Designing a nanobody against a Kocuria MoaD/ThiS family protein

An aspartate on a helix marks this site on the target, a MoaD/ThiS family protein from Kocuria, offering a negative charge beside small nonpolar side chains. Every structure here is a computed model, and every binding outcome is a prediction rather than a measurement.

Target sequence: MTVHYFAAAKAARGVETEELDISDLGNGSPTTLADVLAHLGSAHTEGRASGKTLTEVFARCTFLVDGTSSRREDAVPSTGRLDIMPPFAGG

Starting nanobody: QVKLEESGGGSVQAGGSLRLSCAASGHTYIALWMGWFRQVPGKEREGVARIYPDDGFAWYADSVRDRFTISQDNAKNTVYLQMNSLKLEDTAIYYCTLLVLISPPSYKYKNVWGQGTQVTVSS

Predicted structure:
């Protein structure tokens, strides 16, 4: 699947997009959004441009899977698009 | 190598409770999640619960949500499954599992499984 990082998530990850193979993250059961987020947070612990970990940023994000808002417990497809969208925190 | 040692299985009457434990030992590892699967003989293994060490989030299958609770002891590399309000359909072999990161920069994972522990719920 293709992951797209916006705003603070892009700053914390250091890239705007990446390709991710999620097939093994569920260990034989359907991969959940929680599996993907845990993977991204554990695999990318460096490059904290904003002083926040990627996992800390995720706590306040909205997640779209192929344009549909998804919860951490929901299954995600092996193909498609994940958008990681932090809130627009006004000053 | 990482080993998993399960305990706490057994027989109980419907409506009763059991607590499963799974202790991980061996060399240092980074886990994506720790969790439990179950299998009724002749059927496919199904996920029951997962816990994610980084933030403590817990996932549950719909069939066990609100009856089972997964938790972890950070000091002992141990995960627990508290099973309450047990039903006949909860009868299965319960397997502890751990998804371990295989060395960077690859994001490949290796699954580690316990030996399984029988849970039998009777009327």
């Amino acid at each position: 699947m293709t992951v797209h990082y916006f705003a603070a998530a892009k700053a914390a990850r250091g890239v705007e997009t990446e390709e991710l193979d999620i097939s093994d993250l569920g260990n034989g059961s359907p991969t959940t959004l929680a599996d993907v987020l845990a993977h991204l947070g554990s695999a990318h612990t460096e490059g904290r441009a904003s002083g926040k970990t990627l996992t800390e940023v995720f706590a306040r994000c909205t997640f779209l899977v192929d344009g549909t808002s998804s919860r951490r417990e929901d299954a995600v497809p092996s193909t498609g698009r994940l958008d990681i969208m932090p809130p627009f925190a006004g000053g | 190598q990482v080993k998993l040692e399960e305990s706490g299985g057994g027989s109980v009457q419907a409506g009763g409770s059991l607590r499963l434990s799974c202790a991980a030992s061996g060399h240092t590892y980074i886990a994506l999640w720790m969790g439990w699967f179950r299998q009724v003989p002749g059927k496919e293994r199904e996920g029951v619960a997962r816990i994610y060490p980084d933030d403590g989030f817990a996932w549950y299958a719909d069939s066990v949500r609100d009856r089972f609770t997964i938790s972890q002891d950070n000091a002992k590399n141990t995960v627990y499954l508290q099973m309450n309000s047990l039903k006949l359909e909860d009868t299965a072999i319960y397997y502890c599992t751990l998804l371990v990161l295989i060395s960077p920069p690859s994001y490949k994972y290796k699954n580690v499984w316990g030996q399984g522990t029988q849970v039998t719920v009777s009327s």

Numbering is sequential along each chain, not an antibody scheme. Initially, binder W33, R50 and Y52 surround that aspartate, D35, while the binder's CDR3 loop meets target L25, N27 and H39. Below, edited residues are always the binder's, and those they touch are the target's. Each mutant is made from and compared with the current lead.

What happens with Y to H at position 107 and N to Y at position 111? In CDR3, Y107 rests against H39 and N111 hydrogen-bonds to N27. The predicted loss is large. No reliable pose emerges, so contacts cannot explain it.

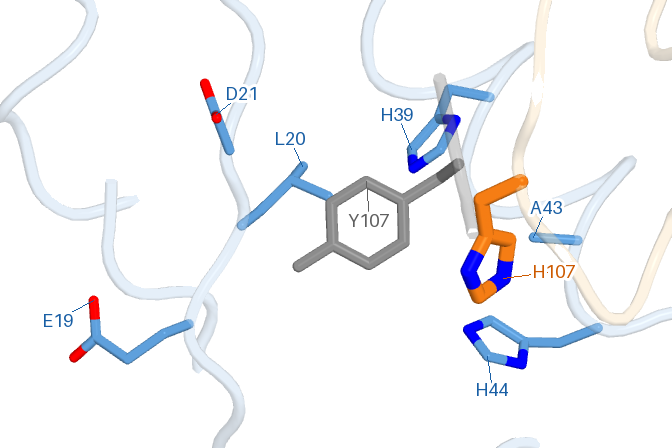
Y to H at position 107, old side chain gray and new orange, with target residues including L20, H39 and H44 in blue. These views use one predicted model apiece and draw its polar contacts as dashes; the text goes by what most predictions agree on, which may be fewer bonds.

How about L to M at position 32 and Y to D at position 52? L32 in CDR1 touches L25, A38 and H39; Y52 in CDR2 hydrogen-bonds to T32 and D35. Predicted binding is greatly reduced, and the pose is uncertain. The new aspartate may repel target D35.

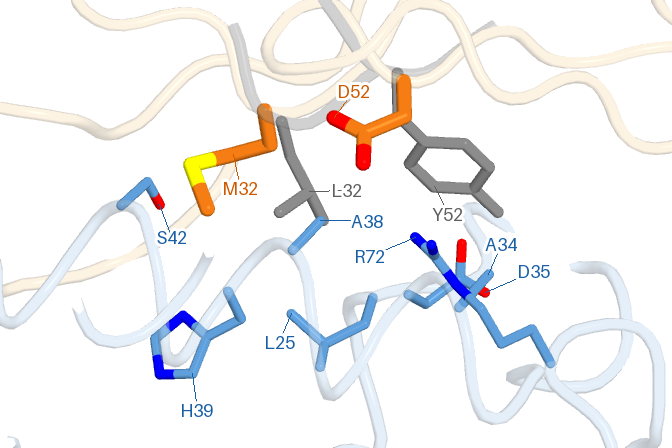
L to M at position 32 and Y to D at position 52, overlaid on the earlier pose near target L25, D35 and H39.

What follows from F to D at position 57 and Y to N at position 107? F57 in CDR2 lies against A34 and R72, and Y107 against H39. A large predicted loss follows, without a dependable pose. Removing both rings may cost too much packing.

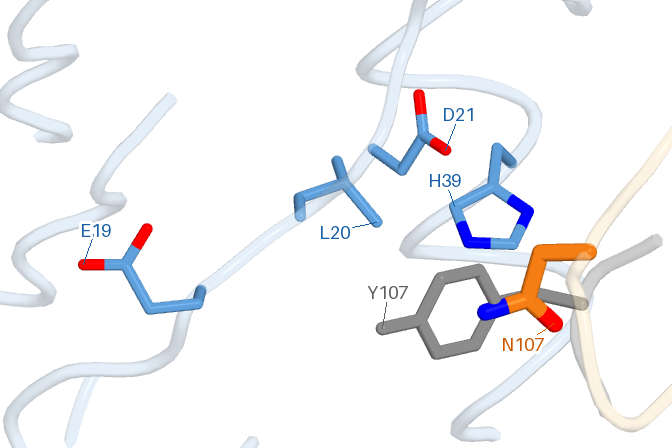
Y to N at position 107, near target L20 and H39.

What of Y to R at position 52 and Y to K at position 107? These tyrosines meet the helix around D35 and H39, respectively. Predicted binding is sharply reduced. The binder cannot be placed reliably; flexible cations may be poor substitutes for the combined ring surfaces.

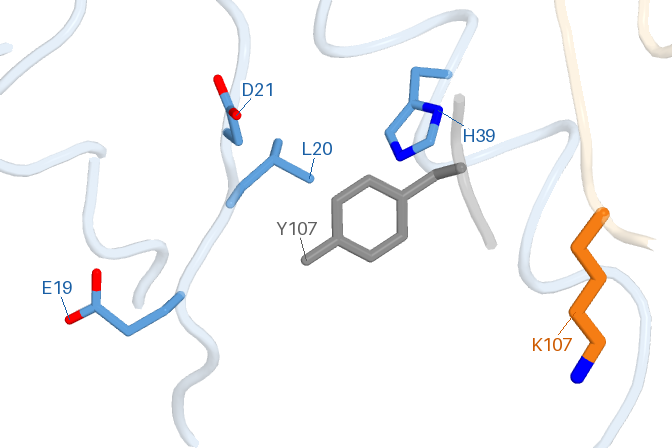
Y to K at position 107, overlaid on the earlier pose near target E19 and H39.

How do L to I at position 32 and N to E at position 111 fare? L32 sits among L25, A38 and H39, while N111 bonds to N27. They bring a large predicted loss, with no trustworthy pose to show why.

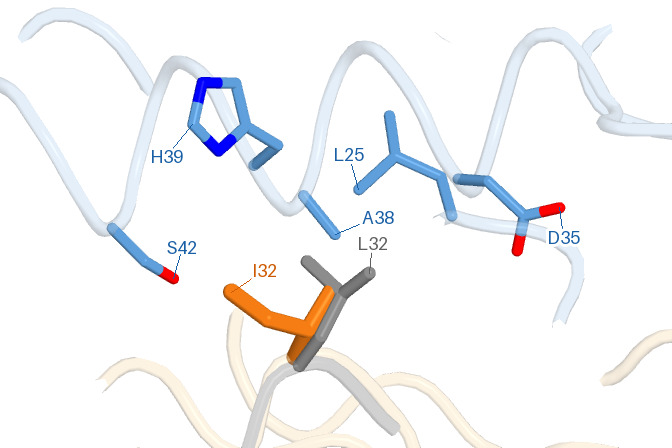
L to I at position 32, near target L25, A38 and H39.

What about I to R at position 30 and F to Y at position 57? I30 in CDR1 has no steady partner; F57 touches A34 and R72. Predicted binding is improved, making this the current lead. R30 reaches S42, Y57 keeps the ring's packing while hydrogen-bonding to the E73 backbone, and binder R65 forms a salt bridge with E73. Either edit could be responsible.

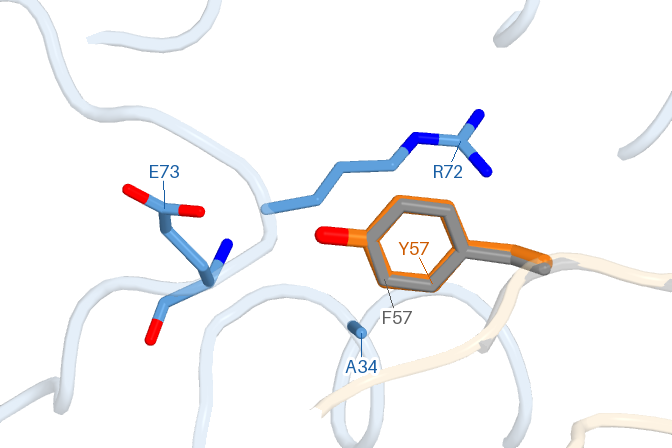
F to Y at position 57, near target A34, R72 and E73.

What comes of D to L at position 54 and N to S at position 111? D54 in CDR2 grazes S42, and N111 bonds to N27. The result is a predicted gain, and both edits stay. L54 contacts G41 and T55, and S111 retains the N27 bond, though binder R65 loses its salt bridge. Trading a little-used charge for nonpolar packing plausibly helps.

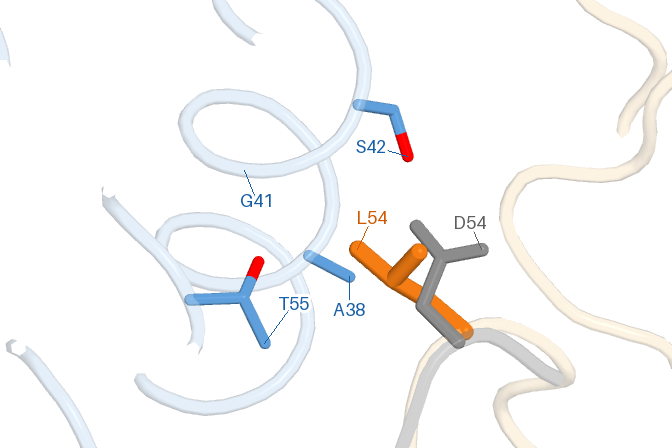
D to L at position 54, near target G41, S42 and T55.

And R to S at position 50 with L to N at position 54? R50 in CDR2 pairs with D35 and hydrogen-bonds to S29 and P30; L54 touches G41 and T55. Predicted binding is heavily reduced, with no settled pose. Serine cannot supply the salt bridge, a likely contributor.

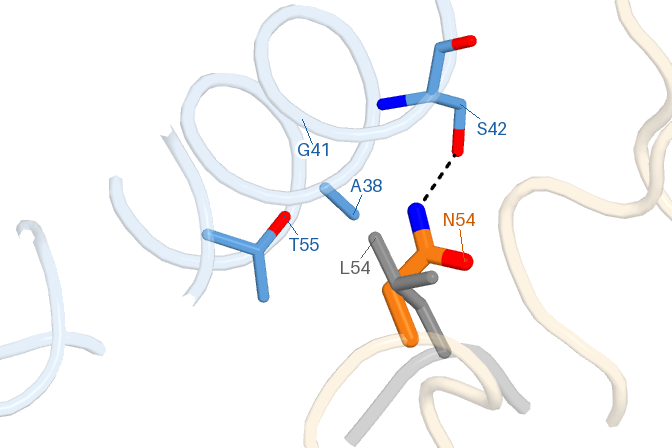
L to N at position 54, near target G41 and T55.

What does L to I at position 32 do alone? The leucine contacts L25, A38 and H39. It yields a predicted gain and is carried forward. I32 keeps A38 and H39, and binder L101 picks up S42 and A43, although binder D55 loses its salt bridge with R72. The branched shape may reseat the binder along the helix. The earlier loss with this edit therefore probably involves its partner, binder E111.

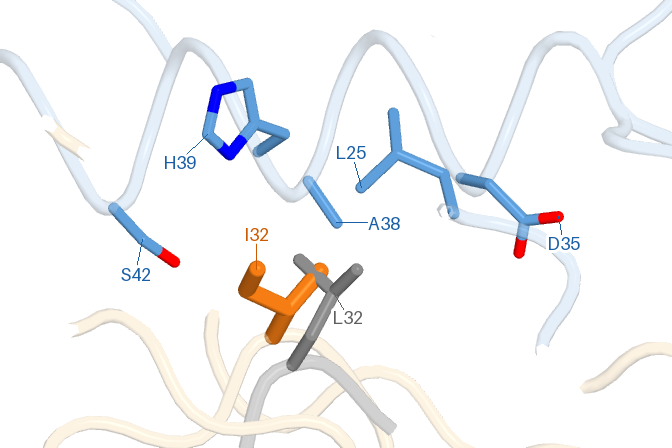
L to I at position 32, near target A38, H39 and S42.

How does Y to R at position 107 compare? The ring now touches H39, A43 and H44. Predicted binding is essentially unchanged, so tyrosine stays. R107 forms a salt bridge with E18 but approaches positively charged R13, and the effects may cancel.

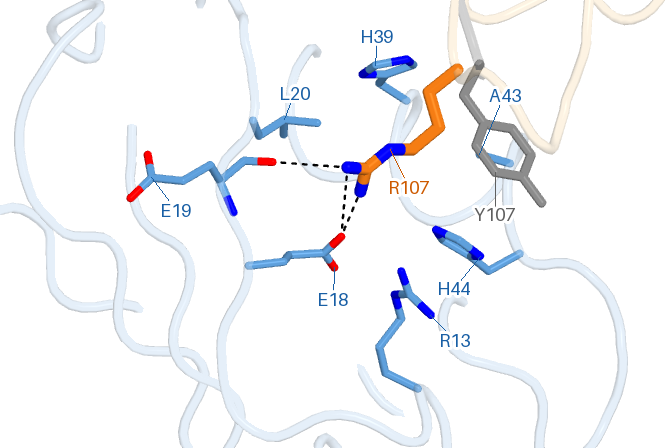
Y to R at position 107, near target R13, E18 and H39.

What happens with Y to L at position 52 and Y to G at position 107? Y52 bonds to T32 and D35; Y107 covers H39, A43 and H44. The predicted loss is large. L52 still touches A34 and A38 but cannot make those hydrogen bonds, G107 hardly reaches the target, and binder W33 loses its D35 bond. Both edits probably contribute.

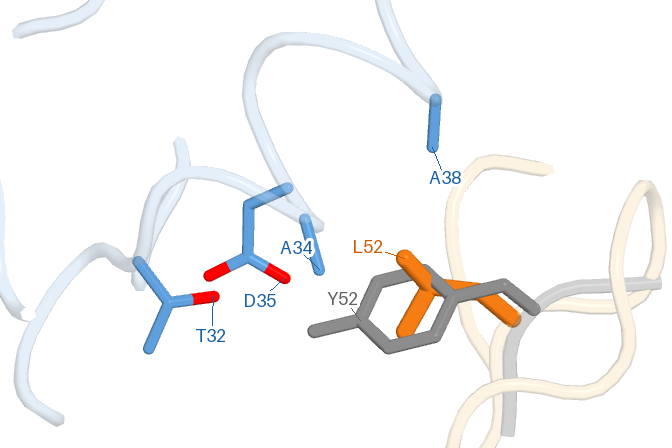
Y to L at position 52, near target T32, D35 and A38.

How about D to L at position 55 and Y to D at position 109? D55 in CDR2 skims T55 and R72; Y109 in CDR3 bonds to the D21 and D24 backbone and covers L25 and H39. Predicted binding is reduced. L55 gains A34, L37 and A38, while D109 touches L25 and bonds to H39. Losing tyrosine's hold on the target loop may outweigh the added packing.

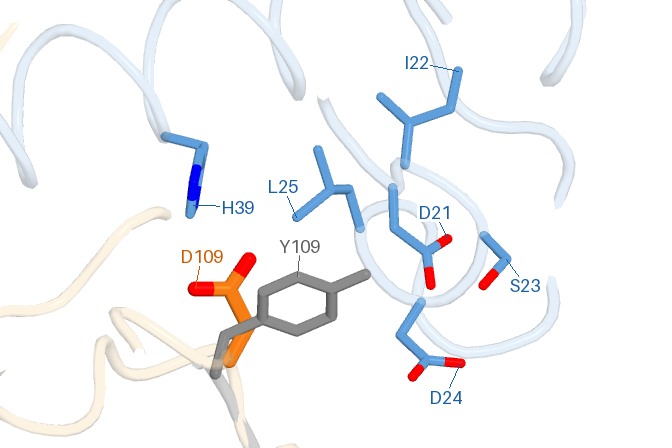
Y to D at position 109, near target D21, D24, L25 and H39.

What of D to N at position 55 and L to F at position 101? D55 makes only glancing contact, and L101 in CDR3 rests on S42 and A43. This gives a predicted loss. N55 merely brushes R72 and F101 adds H39, so the contacts offer no clear explanation.

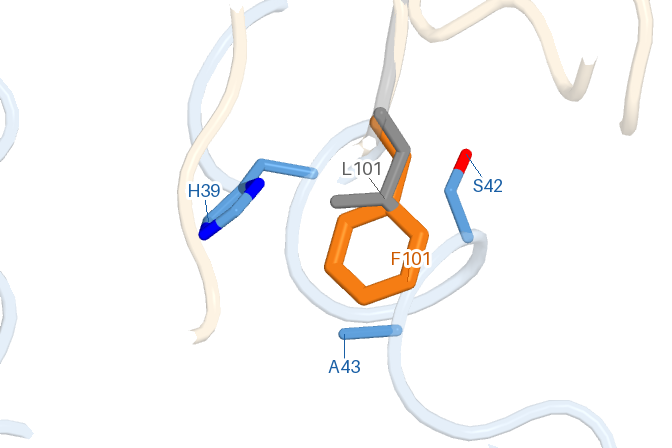
L to F at position 101, near target H39, S42 and A43.

How do I to Y at position 32 and W to F at position 59 fare? I32 touches A38 and H39; W59 in CDR2 touches target T32 and E73. Predicted binding is greatly reduced. Y32 reaches D35 and the L25 backbone, and F59 meets A34, R72 and E73, but binder R30, F37 and R50 lose contacts. The bulkier residue at 32 may displace its neighbors.

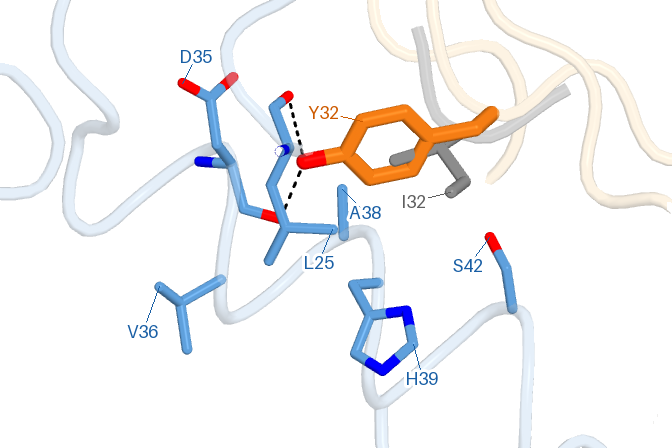
I to Y at position 32, near target L25, D35 and H39.

What about R to F at position 30 and L to R at position 54? R30 bonds to the S42 backbone, and L54 touches G41 and S42. A predicted loss results. R54 hydrogen-bonds to G41 and S42, but F30 scarcely meets S42 and binder Y109 loses its D24 bond. The new bonds may not repay those lost.

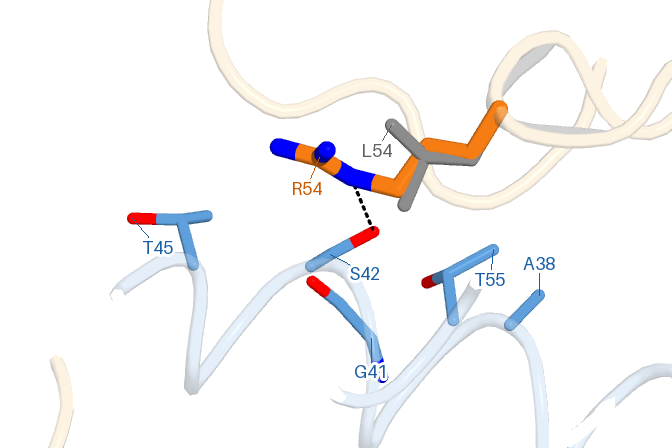
L to R at position 54, near target G41 and S42.

What comes of D to M at position 55 and L to I at position 99? D55 grazes T55 and R72; L99 in CDR3 touches L25 and N27. Predicted binding is improved, and this becomes the current lead. M55 settles against A34, L37 and A38, while I99 keeps N27 and binder I32 picks up L25. Covering that nonpolar helix patch probably helps, though neither edit is tested alone.

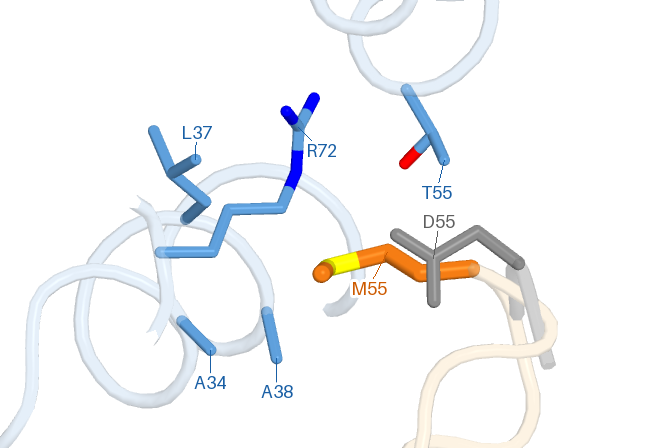
D to M at position 55, near target A34, L37 and A38.

And P to E at position 105 with Y to I at position 109? P105 in CDR3 skims A43 and H44; Y109 bonds to the D21, D24 and L25 backbone. Predicted binding is about level, and neither edit is kept. E105 finds no steady partner, while I109 preserves packing against D24, L25 and H39, suggesting that packing matters more here than hydrogen bonds.

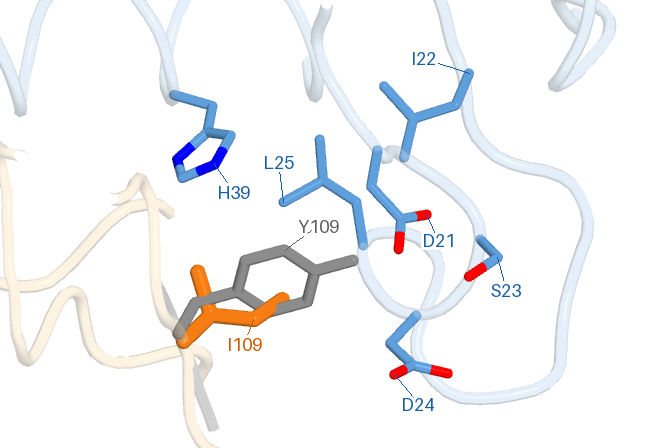
Y to I at position 109, near target D24, L25 and H39.

What follows from L to I at position 54 and S to N at position 111? L54 touches S42, and S111 bonds to N27. Predicted binding is roughly unchanged, so the current lead stands. I54 shifts to A38 and T55 and N111 adds a D24 backbone bond, perhaps offset by bonds lost from binder A31 and Y109.

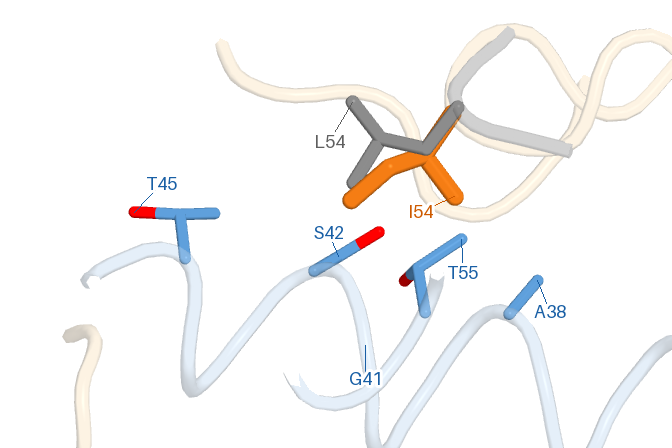
L to I at position 54, near target A38, S42 and T55.

What does Y to P at position 109 do? The tyrosine lies against D24, L25 and H39 and bonds to the loop backbone. It causes a large predicted loss. P109 retains only L25, and binder A31, I32 and Y107 also lose contacts. Proline's short, rigid ring probably both sacrifices packing and distorts CDR3.

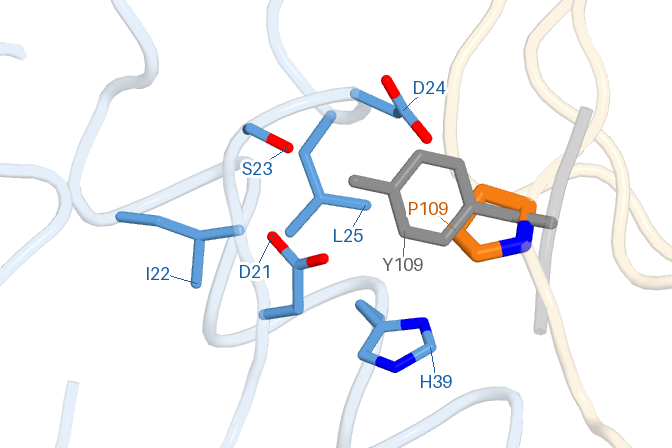
Y to P at position 109, near target D24, L25 and H39.

The best design overall is the current lead, carrying R30, I32, L54, M55, Y57, I99 and S111, with a large predicted gain over the start.

Final nanobody: QVKLEESGGGSVQAGGSLRLSCAASGHTYRAIWMGWFRQVPGKEREGVARIYPLMGYAWYADSVRDRFTISQDNAKNTVYLQMNSLKLEDTAIYYCTLIVLISPPSYKYKSVWGQGTQVTVSS

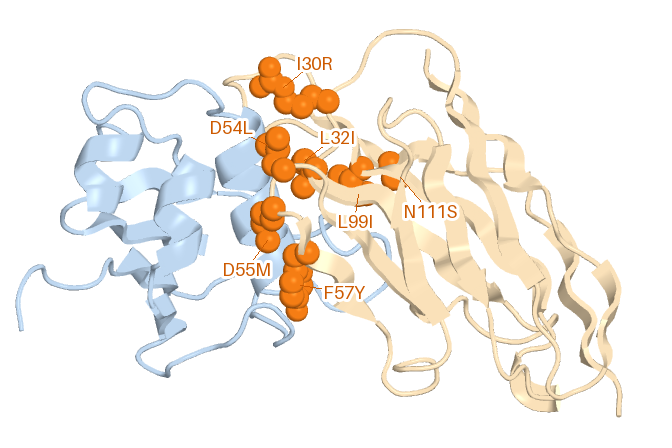
The final complex, target pale blue and binder pale orange, with side chains that differ from the start as orange spheres.

The predictions favor a binder that surrounds target D35 with a positive charge at 50 and hydrogen-bonding aromatics at 33 and 52. Along the target helix, they favor medium-sized nonpolar side chains at binder positions 32, 54 and 55, flanked by binder R30 at target S42 and binder Y57 and W59 at target E73. In CDR3, position 107 accepts tyrosine or arginine, 109 suits tyrosine or isoleucine, and 111 suits a small neutral hydrogen-bond partner for target N27.

The predictions argue against proline at binder position 109 and, less certainly because those edits come in pairs, against acids at 109 or 111, aromatic rings at 32 or 101, and giving up binder R50 or Y52.